Target: plasmid stabilization protein, from Bacteria: MVRLSRRAEKALLVLDARLQERVKEAIRELAGSPLSGKKLKGQFEGLRSYRLGPLRIVYRFTKDWLEVAFVDYRKDVYR
Starting nanobody, the first baseline, numbered straight along the chain: EVQLVESGGGVVQPGGSLRLSCVASRIDYPLYIMAWYRQTPGNQRDWLATITSDGLTKYADSVKGRFTVSRDNAKNTVYLQMNSLRPEDTALYYCRDDLFDYWGQGTLVTVSS

Computed backbone of the complex, before any changes:
């Protein structure tokens, strides 16, 4: 089962169509393979990050569900 | 597994209005992003509108100002209000569970004089 935060849902709405479809596909794949992302530390301990081109998908999971916390750009585009 | 059923299609004169409904059933979890598409023979499905679970919307330029997407989460239903209909709006209209890539069977809208 997949849960989306409001922040994650809003990110999907505003992304351009190609990135949006790629993110949705990645979320579906992560639901089946939740260990694919890199463990995060510090304030994000317990979450994982999955790299997808210029974006990252930050999420956590349990036995029963995958929770997408947010989707954002990994770094400043002009830097 | 979700099952989506669209309804409300029919024949209408140019300038008329129709309201489409999409009812989702067999839901073991909440619906998130839902969308409307349409398709004419020989063409790919065209995106029309998207709505989030809390009601944020986005529209294709071709329908902005004429179509309004809305939802009633208590009824697991998404609506498409279509105003100022034109002959080029004639198509099979589909509801999509946008996150899980589930589609309904479609409802036919015909706009003709």
């Amino acid at each position: 089962m997949v849960r989306l935060s409001r922040r994650a849902e809003k990110a999907l709405l505003v992304l351009d169509a190609r990135l949006q479809e790629r993110v949705k596909e990645a979320i579906r794949e992560l639901a089946g393979s939740p260990l694919s992302g890199k463990k995060l530390k510090g304030q994000f301990e317990g979450l994982r990050s999955y790299r997808l081109g210029p974006l990252r998908i930050v999420y956590r999971f349990t036995k029963d569900w995958l929770e997408v916390a947010f989707v954002d750009y990994r770094k400043d585009v002009y830097r | 597994e979700v099952q989506l059923v669209e309804s409300g299609g029919g024949v209408v004169q140019p300038g008329g209005s129709l309201r489409l409904s999409c009812v989702a059933s067999r839901i073991d979890y909440p619906l998130y992003i839902m969308a409307w598409y349409r398709q004419t023979p020989g063409n790919q499905r065209d995106w029309l509108a998207t709505i989030t679970s809390d009601g944020l919307t986005k529209y294709a330029d071709s329908v902005k100002g004429r179509f309004t997407v809305s939802r009633d989460n208590a009824k697991n239903t998404v609506y498409l209000q279509m105003n100022s209909l034109r002959p080029e709006d004639t198509a099979l209209y589909y509801c999509r569970d946008d996150l899980f890539d589930y589609w309904g069977q479609g409802t036919l809208v015909t706009v003709s004089s």
The complexes are computer-predicted structures, and every verdict on binding is inferred from those predictions and their interfaces, not measured.

Researcher: Start in CDR3, at L99. What happens when the leucine becomes an acid, L99E?

Modeller: This variant is a far poorer predicted binder, so the baseline stays as it is. In the baseline, L99 nestles against the target's V2, L4 and I27, three greasy side chains, while its backbone hydrogen-bonds to the target's R28. With glutamate there, the prediction no longer settles on a reliable placement, so no new contacts can be read. A likely reason is that a charged side chain is a bad match for that oily patch.

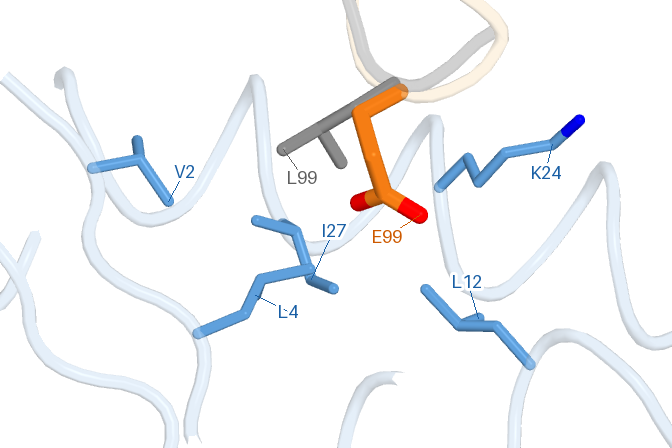
L99E, with the old side chain in gray, the new one in orange and the target's V2, L4, L12, K24 and I27 in blue; the variant is laid onto the earlier design's pose. Throughout, dashed lines are the polar contacts of just the one model drawn; only those that persist from model to model count as bonds in the text.

Researcher: Now CDR2. L56T swaps a greasy side chain for a smaller, more polar one. How does it fare?

Modeller: L56T is predicted to weaken binding by a large margin, and the baseline is unchanged. L56 lies against the target's K10; the threonine touches the target's L13 instead. Elsewhere, the binder's D98 gains a backbone hydrogen bond to the target's K24, and the binder's D54 no longer sits close to the target's E9, a like charge. Neither change looks harmful, so the contacts don't explain so large a drop. The smaller greasy surface may be part of it.

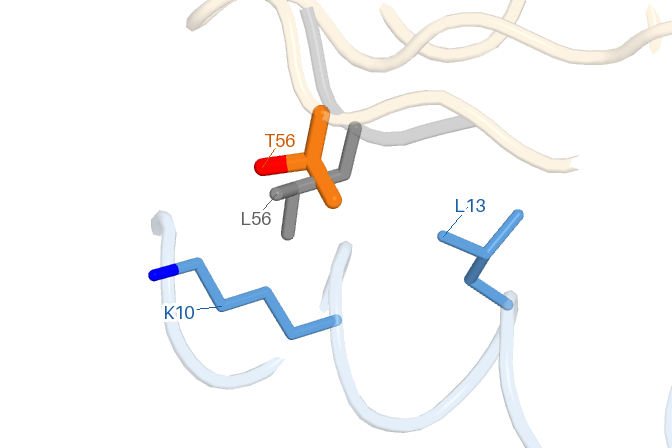
L56T beside the target's K10 and L13.

Researcher: Back in CDR3, D98L trades an acid for a leucine. Better or worse?

Modeller: Much worse, by the prediction; the mutation is not kept. The baseline's D98 forms a salt bridge with the target's K24 and rests against it, though the target's E21, also negative, is nearby. Leucine cannot pair with a lysine's charge, which probably matters here, and the variant's pose is too uncertain to show what replaces that contact.

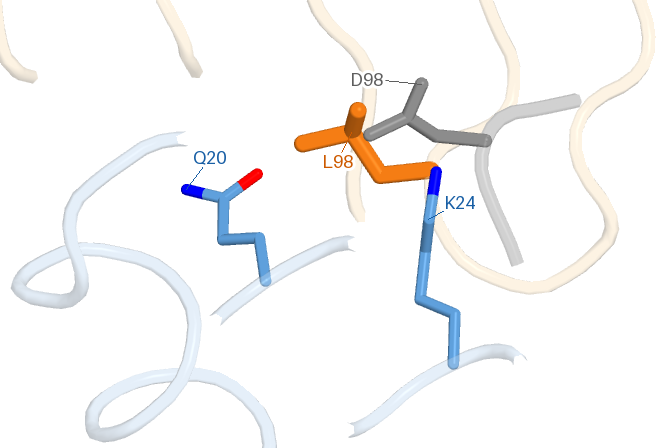
D98L near the target's Q20 and K24.

Researcher: In CDR1, Y32E puts an acid where there is a tyrosine. What is the effect?

Modeller: The variant is a poorer predicted binder, and the baseline holds. Y32 sits against the target's R3, L4 and E9, and its side chain hydrogen-bonds to the backbone of L4. Glutamate keeps that hydrogen bond and still touches R3 and L4, but it now places a negative charge close to the target's E9. That repulsion, along with the lost aromatic ring, plausibly accounts for the decline.

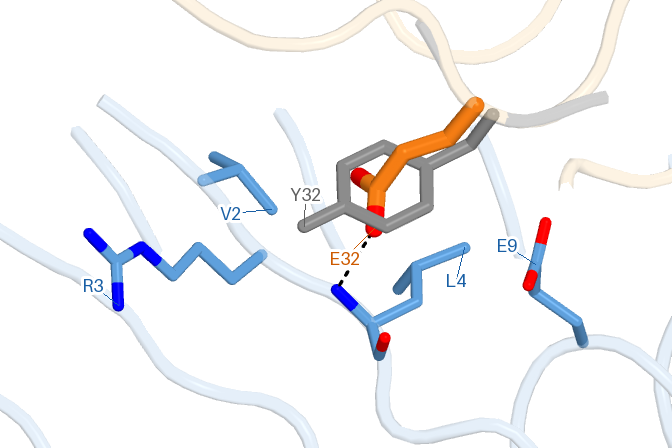
Y32E with the target's V2, R3, L4 and E9.

Researcher: T52I, in CDR2, makes a small polar side chain larger and greasy. Does the interface accept it?

Modeller: Yes, T52I is predicted to strengthen binding, and it becomes the new baseline. T52 touches the target's E9 and L13; isoleucine touches both and reaches K10 as well. The binder's D54 also stops crowding the target's E9. The likeliest reason is simply more greasy surface, well suited to L13.

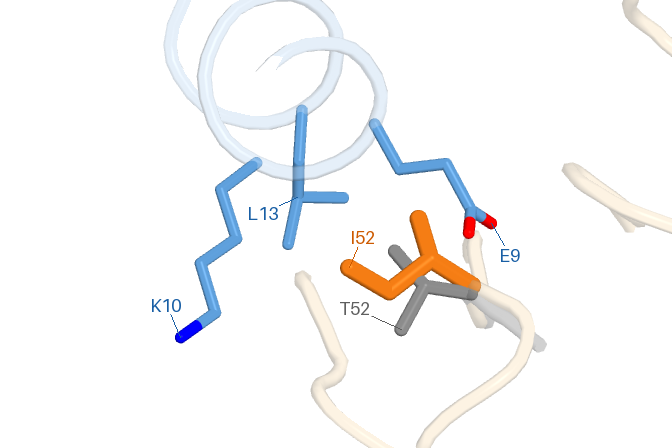
T52I with the target's E9, K10 and L13.

Researcher: With I52 in place, does D98L look any different from before?

Modeller: No, it is again a far poorer predicted binder, and the baseline with I52 stands. D98 still has its salt bridge to the target's K24, with E21 close by, and leucine again leaves the model without a dependable pose. Losing the negative charge remains the plainest explanation.

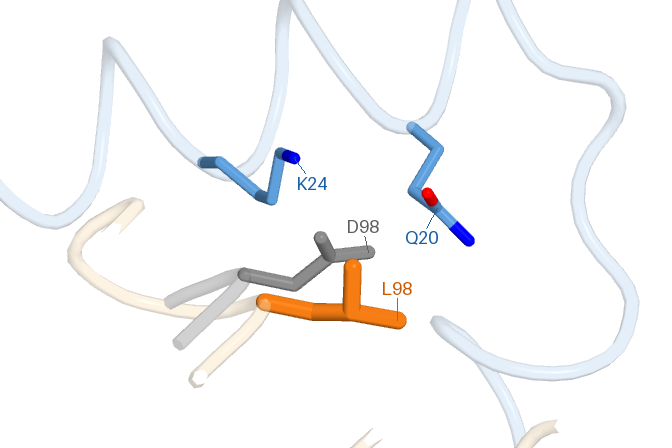
D98L, made on the design carrying I52, near the target's Q20 and K24.

Researcher: Then try D98N, which keeps nearly the same size and stays polar but drops the charge.

Modeller: This mutation, too, is predicted to weaken binding greatly, and it is set aside. The baseline contacts are the same: a salt bridge to the target's K24 and an uneasy closeness to E21. Asparagine would relieve the second but cannot supply the first, and no trustworthy placement emerges. Since a near match in size fares so badly, the charge itself seems to be what counts.

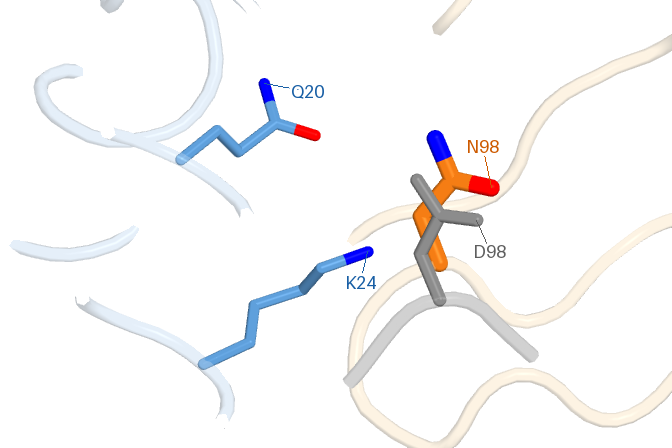
D98N near the target's Q20 and K24.

Researcher: D54 in CDR2 is another acid. What does D54Q, longer and neutral, do?

Modeller: D54Q is a poorer predicted binder, so D54 remains. The aspartate makes a salt bridge with the target's R6. Glutamine still rests on R6, hydrogen-bonds through its side chain to R6's backbone and also touches the target's K10. It therefore has more neighbours but no charge to offer two basic residues, and that may be why it falls short.

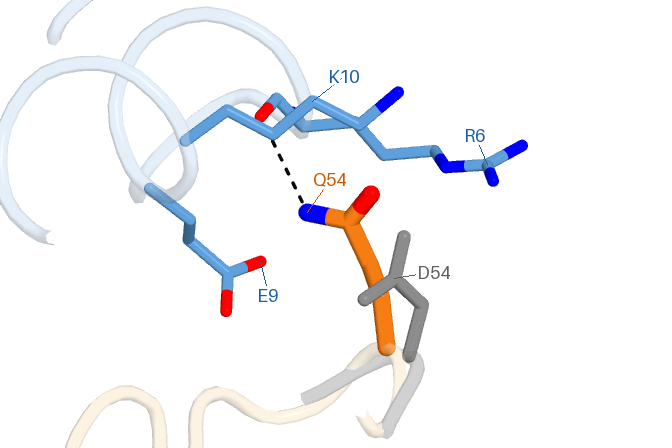
D54Q with the target's R6, E9 and K10.

Researcher: What about L99Q, polar but uncharged at the leucine position in CDR3?

Modeller: The prediction is much weaker binding, and the baseline keeps its leucine. Here the listed contacts hardly move: both side chains lie against the target's L4, and both residues make the backbone hydrogen bond to R28. The contacts alone therefore don't account for the loss. Polarity is the probable culprit, since glutamine is a poor partner for a greasy surface even when it touches the same place.

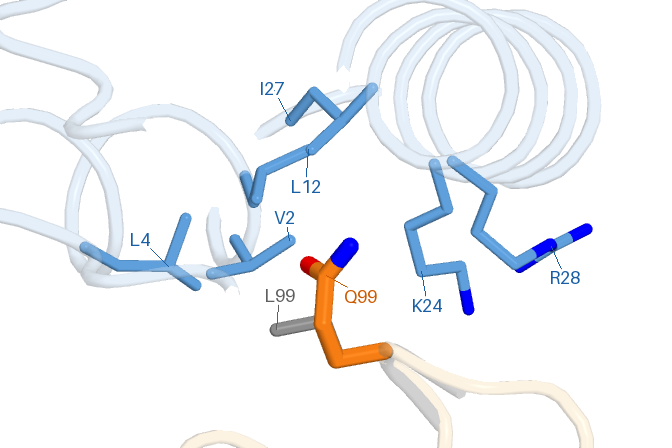
L99Q among the target's V2, L4, L12, K24, I27 and R28.

Researcher: R96, also in CDR3, is basic. Does R96Q, which removes the charge, matter?

Modeller: It matters a great deal: the variant is a far poorer predicted binder, and R96 stays in the baseline. The arginine forms a salt bridge with the target's E21, despite having the like-charged K24 nearby. Glutamine finds no lasting contact with the target. The binder's K58 also loses its side-chain hydrogen bond to the backbone of the target's L13. Loss of the charge pair with E21 is the simplest reading.

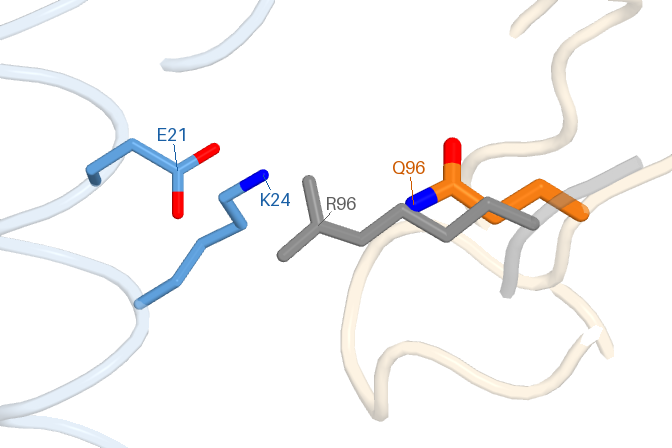
R96Q with the target's E21 and K24.

Researcher: D28T, in CDR1, also removes a charge. Same story?

Modeller: No, predicted binding is essentially unchanged, and with nothing gained the baseline is kept. D28 only grazes the target's M1, and threonine does the same. M1 has no side-chain charge for the aspartate to pair with, so little is probably at stake.

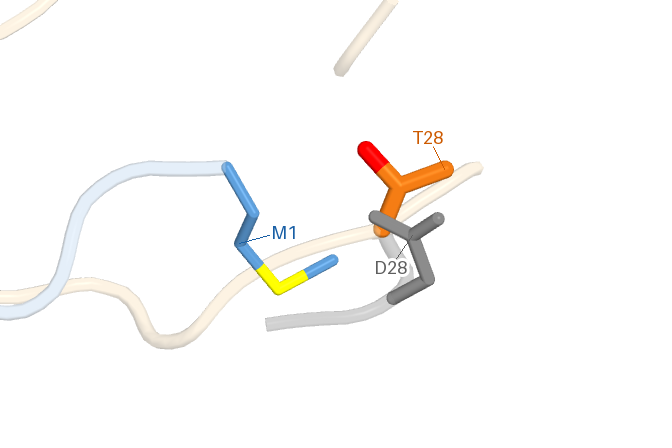
D28T beside the target's M1.

Researcher: Return to Y32. Y32T keeps a hydroxyl but loses the ring and most of the size.

Modeller: Y32T is predicted to weaken binding, so the tyrosine remains. In the current baseline Y32 lies against the target's R3, L4 and E9, while threonine makes only slight contact with E9. A side chain this small likely leaves too much of that surface uncovered.

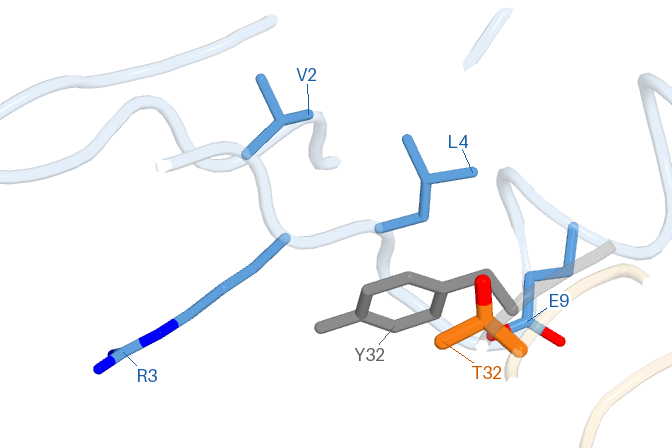
Y32T with the target's V2, R3, L4 and E9.

Researcher: And D54R, a full reversal of charge in CDR2?

Modeller: That gives a far poorer predicted binder, and the baseline is untouched. D54 pairs with the target's R6, and K10 is in the same neighbourhood. Arginine would bring a positive charge towards positive charges, a probable source of repulsion. The variant has no pose firm enough to read contacts from.

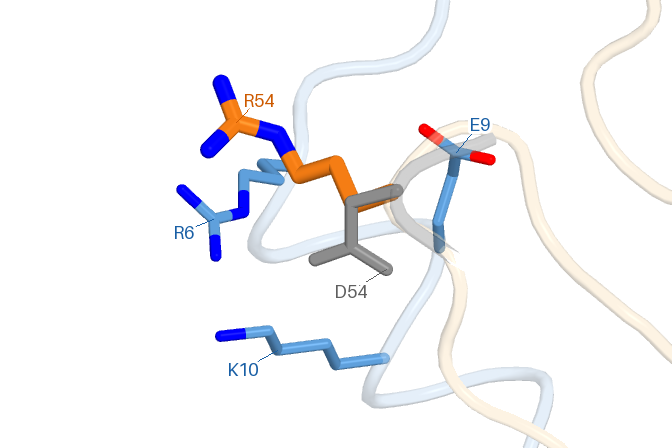
D54R near the target's R6, E9 and K10, with the variant laid onto the earlier design's pose.

Researcher: L56T was tried before T52I. What does it do with I52 present?

Modeller: This time it makes next to no difference to predicted binding, and the baseline is retained. As before, the contact moves from the target's K10 to L13, but now the binder's D54 gains a salt bridge with K10. That new charge pair may offset the lost leucine contact. The two L56T results show that a mutation's effect can depend on the residues around it.

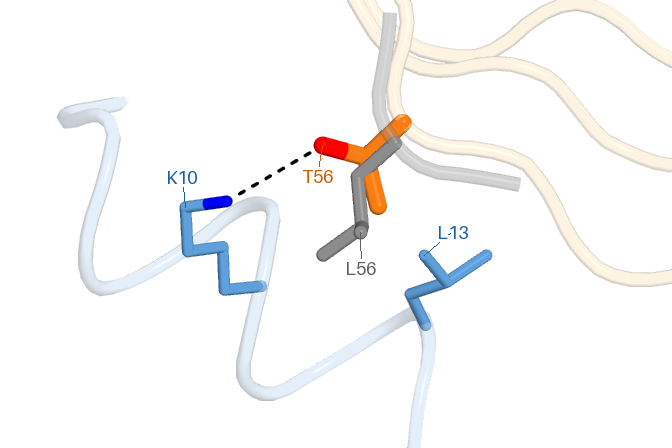
L56T, made on the design carrying I52, with the target's K10 and L13.

Researcher: D54N is the gentlest change at 54: similar size, no charge. Is it tolerated?

Modeller: It is not: predicted binding drops sharply, and the aspartate stays. The salt bridge to the target's R6 needs a negative charge, which asparagine lacks, and the model gives no reliable pose. Loss of charge fits this result as it fits D54Q, though the contacts don't say why asparagine fares worse than glutamine.

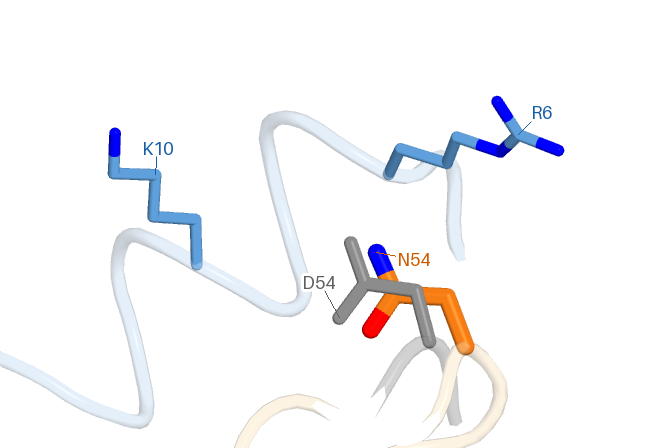
D54N with the target's R6 and K10.

Researcher: F100 closes the greasy stretch of CDR3. What if it shrinks, as F100V?

Modeller: F100V is a better predicted binder and becomes the new baseline, alongside I52. This is less obvious, because the phenylalanine's contact with the target's V2 disappears and valine only brushes R28. The gains are next door: the binder's D98 adds a backbone hydrogen bond to R28, and its D101 now rests against R28. A smaller side chain may let these neighbours come closer, but that is an inference.

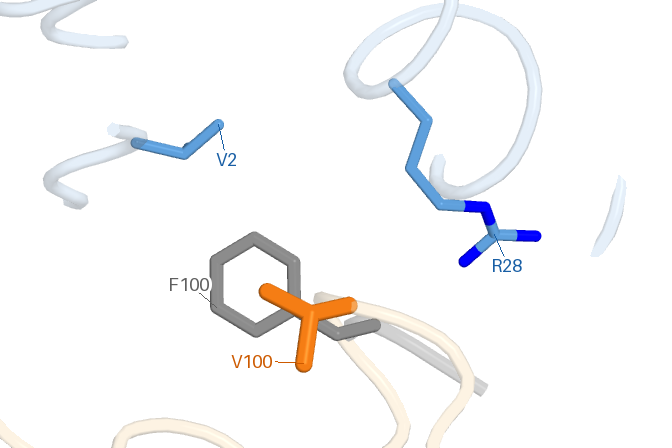
F100V with the target's V2 and R28.

Researcher: On this new baseline, Y32W keeps an aromatic ring but enlarges it. Does that help?

Modeller: Y32W is predicted to weaken binding, so it is not carried forward. Tryptophan still touches the target's R3, L4 and E9, and its side chain even adds a hydrogen bond to the backbone of V2. On contacts alone it should do at least as well, so they don't explain the result. Its greater bulk may be a poor fit.

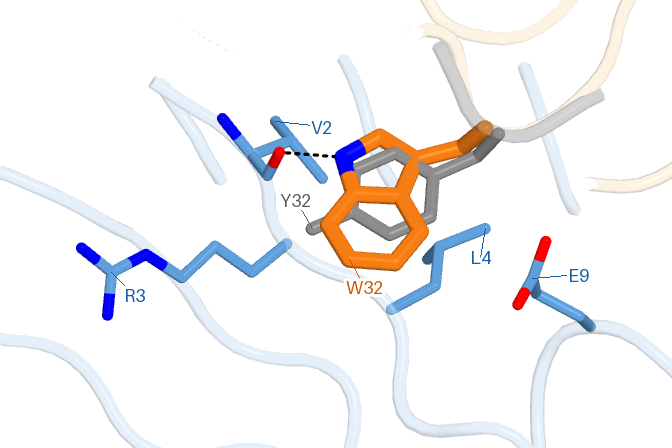
Y32W with the target's V2, R3, L4 and E9.

Researcher: And Y32L, greasy but not aromatic?

Modeller: Also a poorer predicted binder; the baseline keeps Y32. Leucine meets the same three target residues, R3, L4 and E9, so the list of contacts again shows no clear fault. What it lacks is the ring and the hydroxyl, and either could matter beside a mixture of charged and greasy residues.

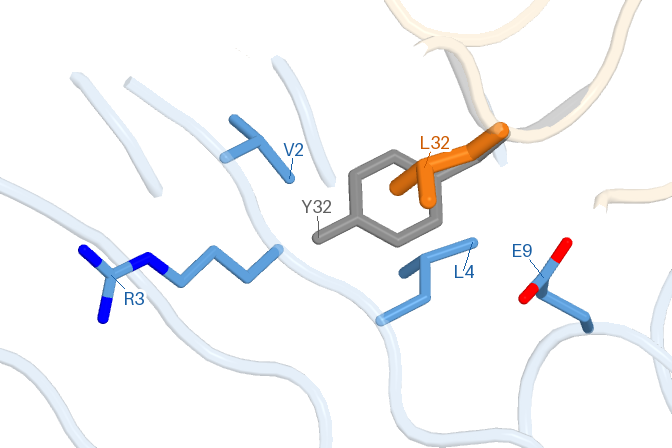
Y32L with the target's V2, R3, L4 and E9.

Researcher: Which design stands as the overall best?

Modeller: The one carrying T52I/F100V, predicted to bind far better than the starting nanobody.
Best design: EVQLVESGGGVVQPGGSLRLSCVASRIDYPLYIMAWYRQTPGNQRDWLATIISDGLTKYADSVKGRFTVSRDNAKNTVYLQMNSLRPEDTALYYCRDDLVDYWGQGTLVTVSS

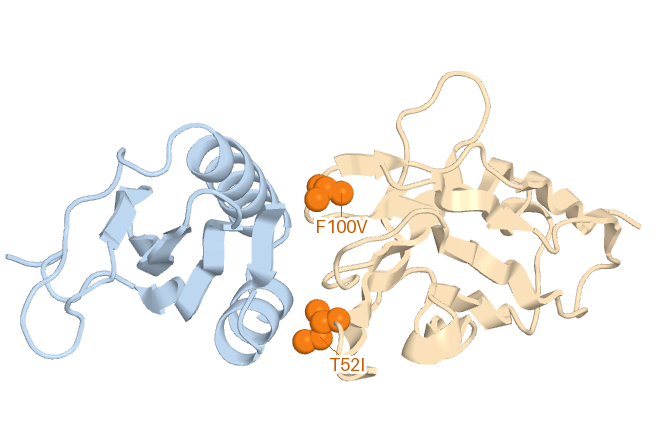
The whole complex, with the target in pale blue, the binder in pale orange and the two side chains that differ from the start, I52 and V100, as orange spheres.

Researcher: So what does this target want from a binder?

Modeller: The predictions favor greasy side chains over its greasy patches and opposite charges beside its charged residues. At 99, keep leucine against the target's V2 and L4; both the acid and the neutral polar replacement look much worse. At 52, isoleucine suits L13 and its neighbours E9 and K10 better than threonine does.

Three charged positions carry much of the rest. R96 pairs with the target's E21, and the one neutral replacement tried is costly. D98 pairs with K24, and neither leucine nor asparagine can stand in. D54 should stay acidic: it pairs with R6 in the earlier baselines and with K10 in the final design, and every neutral or basic substitute is predicted to do worse.

At 32, tyrosine beats glutamate, threonine, tryptophan and leucine, which favors a mid-sized aromatic with a hydroxyl, though the contacts only partly show why. At 100, valine beats phenylalanine, so bulk there isn't needed; no other size is tested. Position 56 depends on context, since threonine is harmful beside T52 but neutral beside I52. Position 28, at the edge, seems tolerant.

The things to avoid are acids near the target's E9 or its greasy patch, positive charge near R6 and K10, and neutral replacements for the charged residues that form salt bridges. Y29, I33, T50, S53 and K58 also touch the target in the final model, but no mutation tests them, so their importance remains open.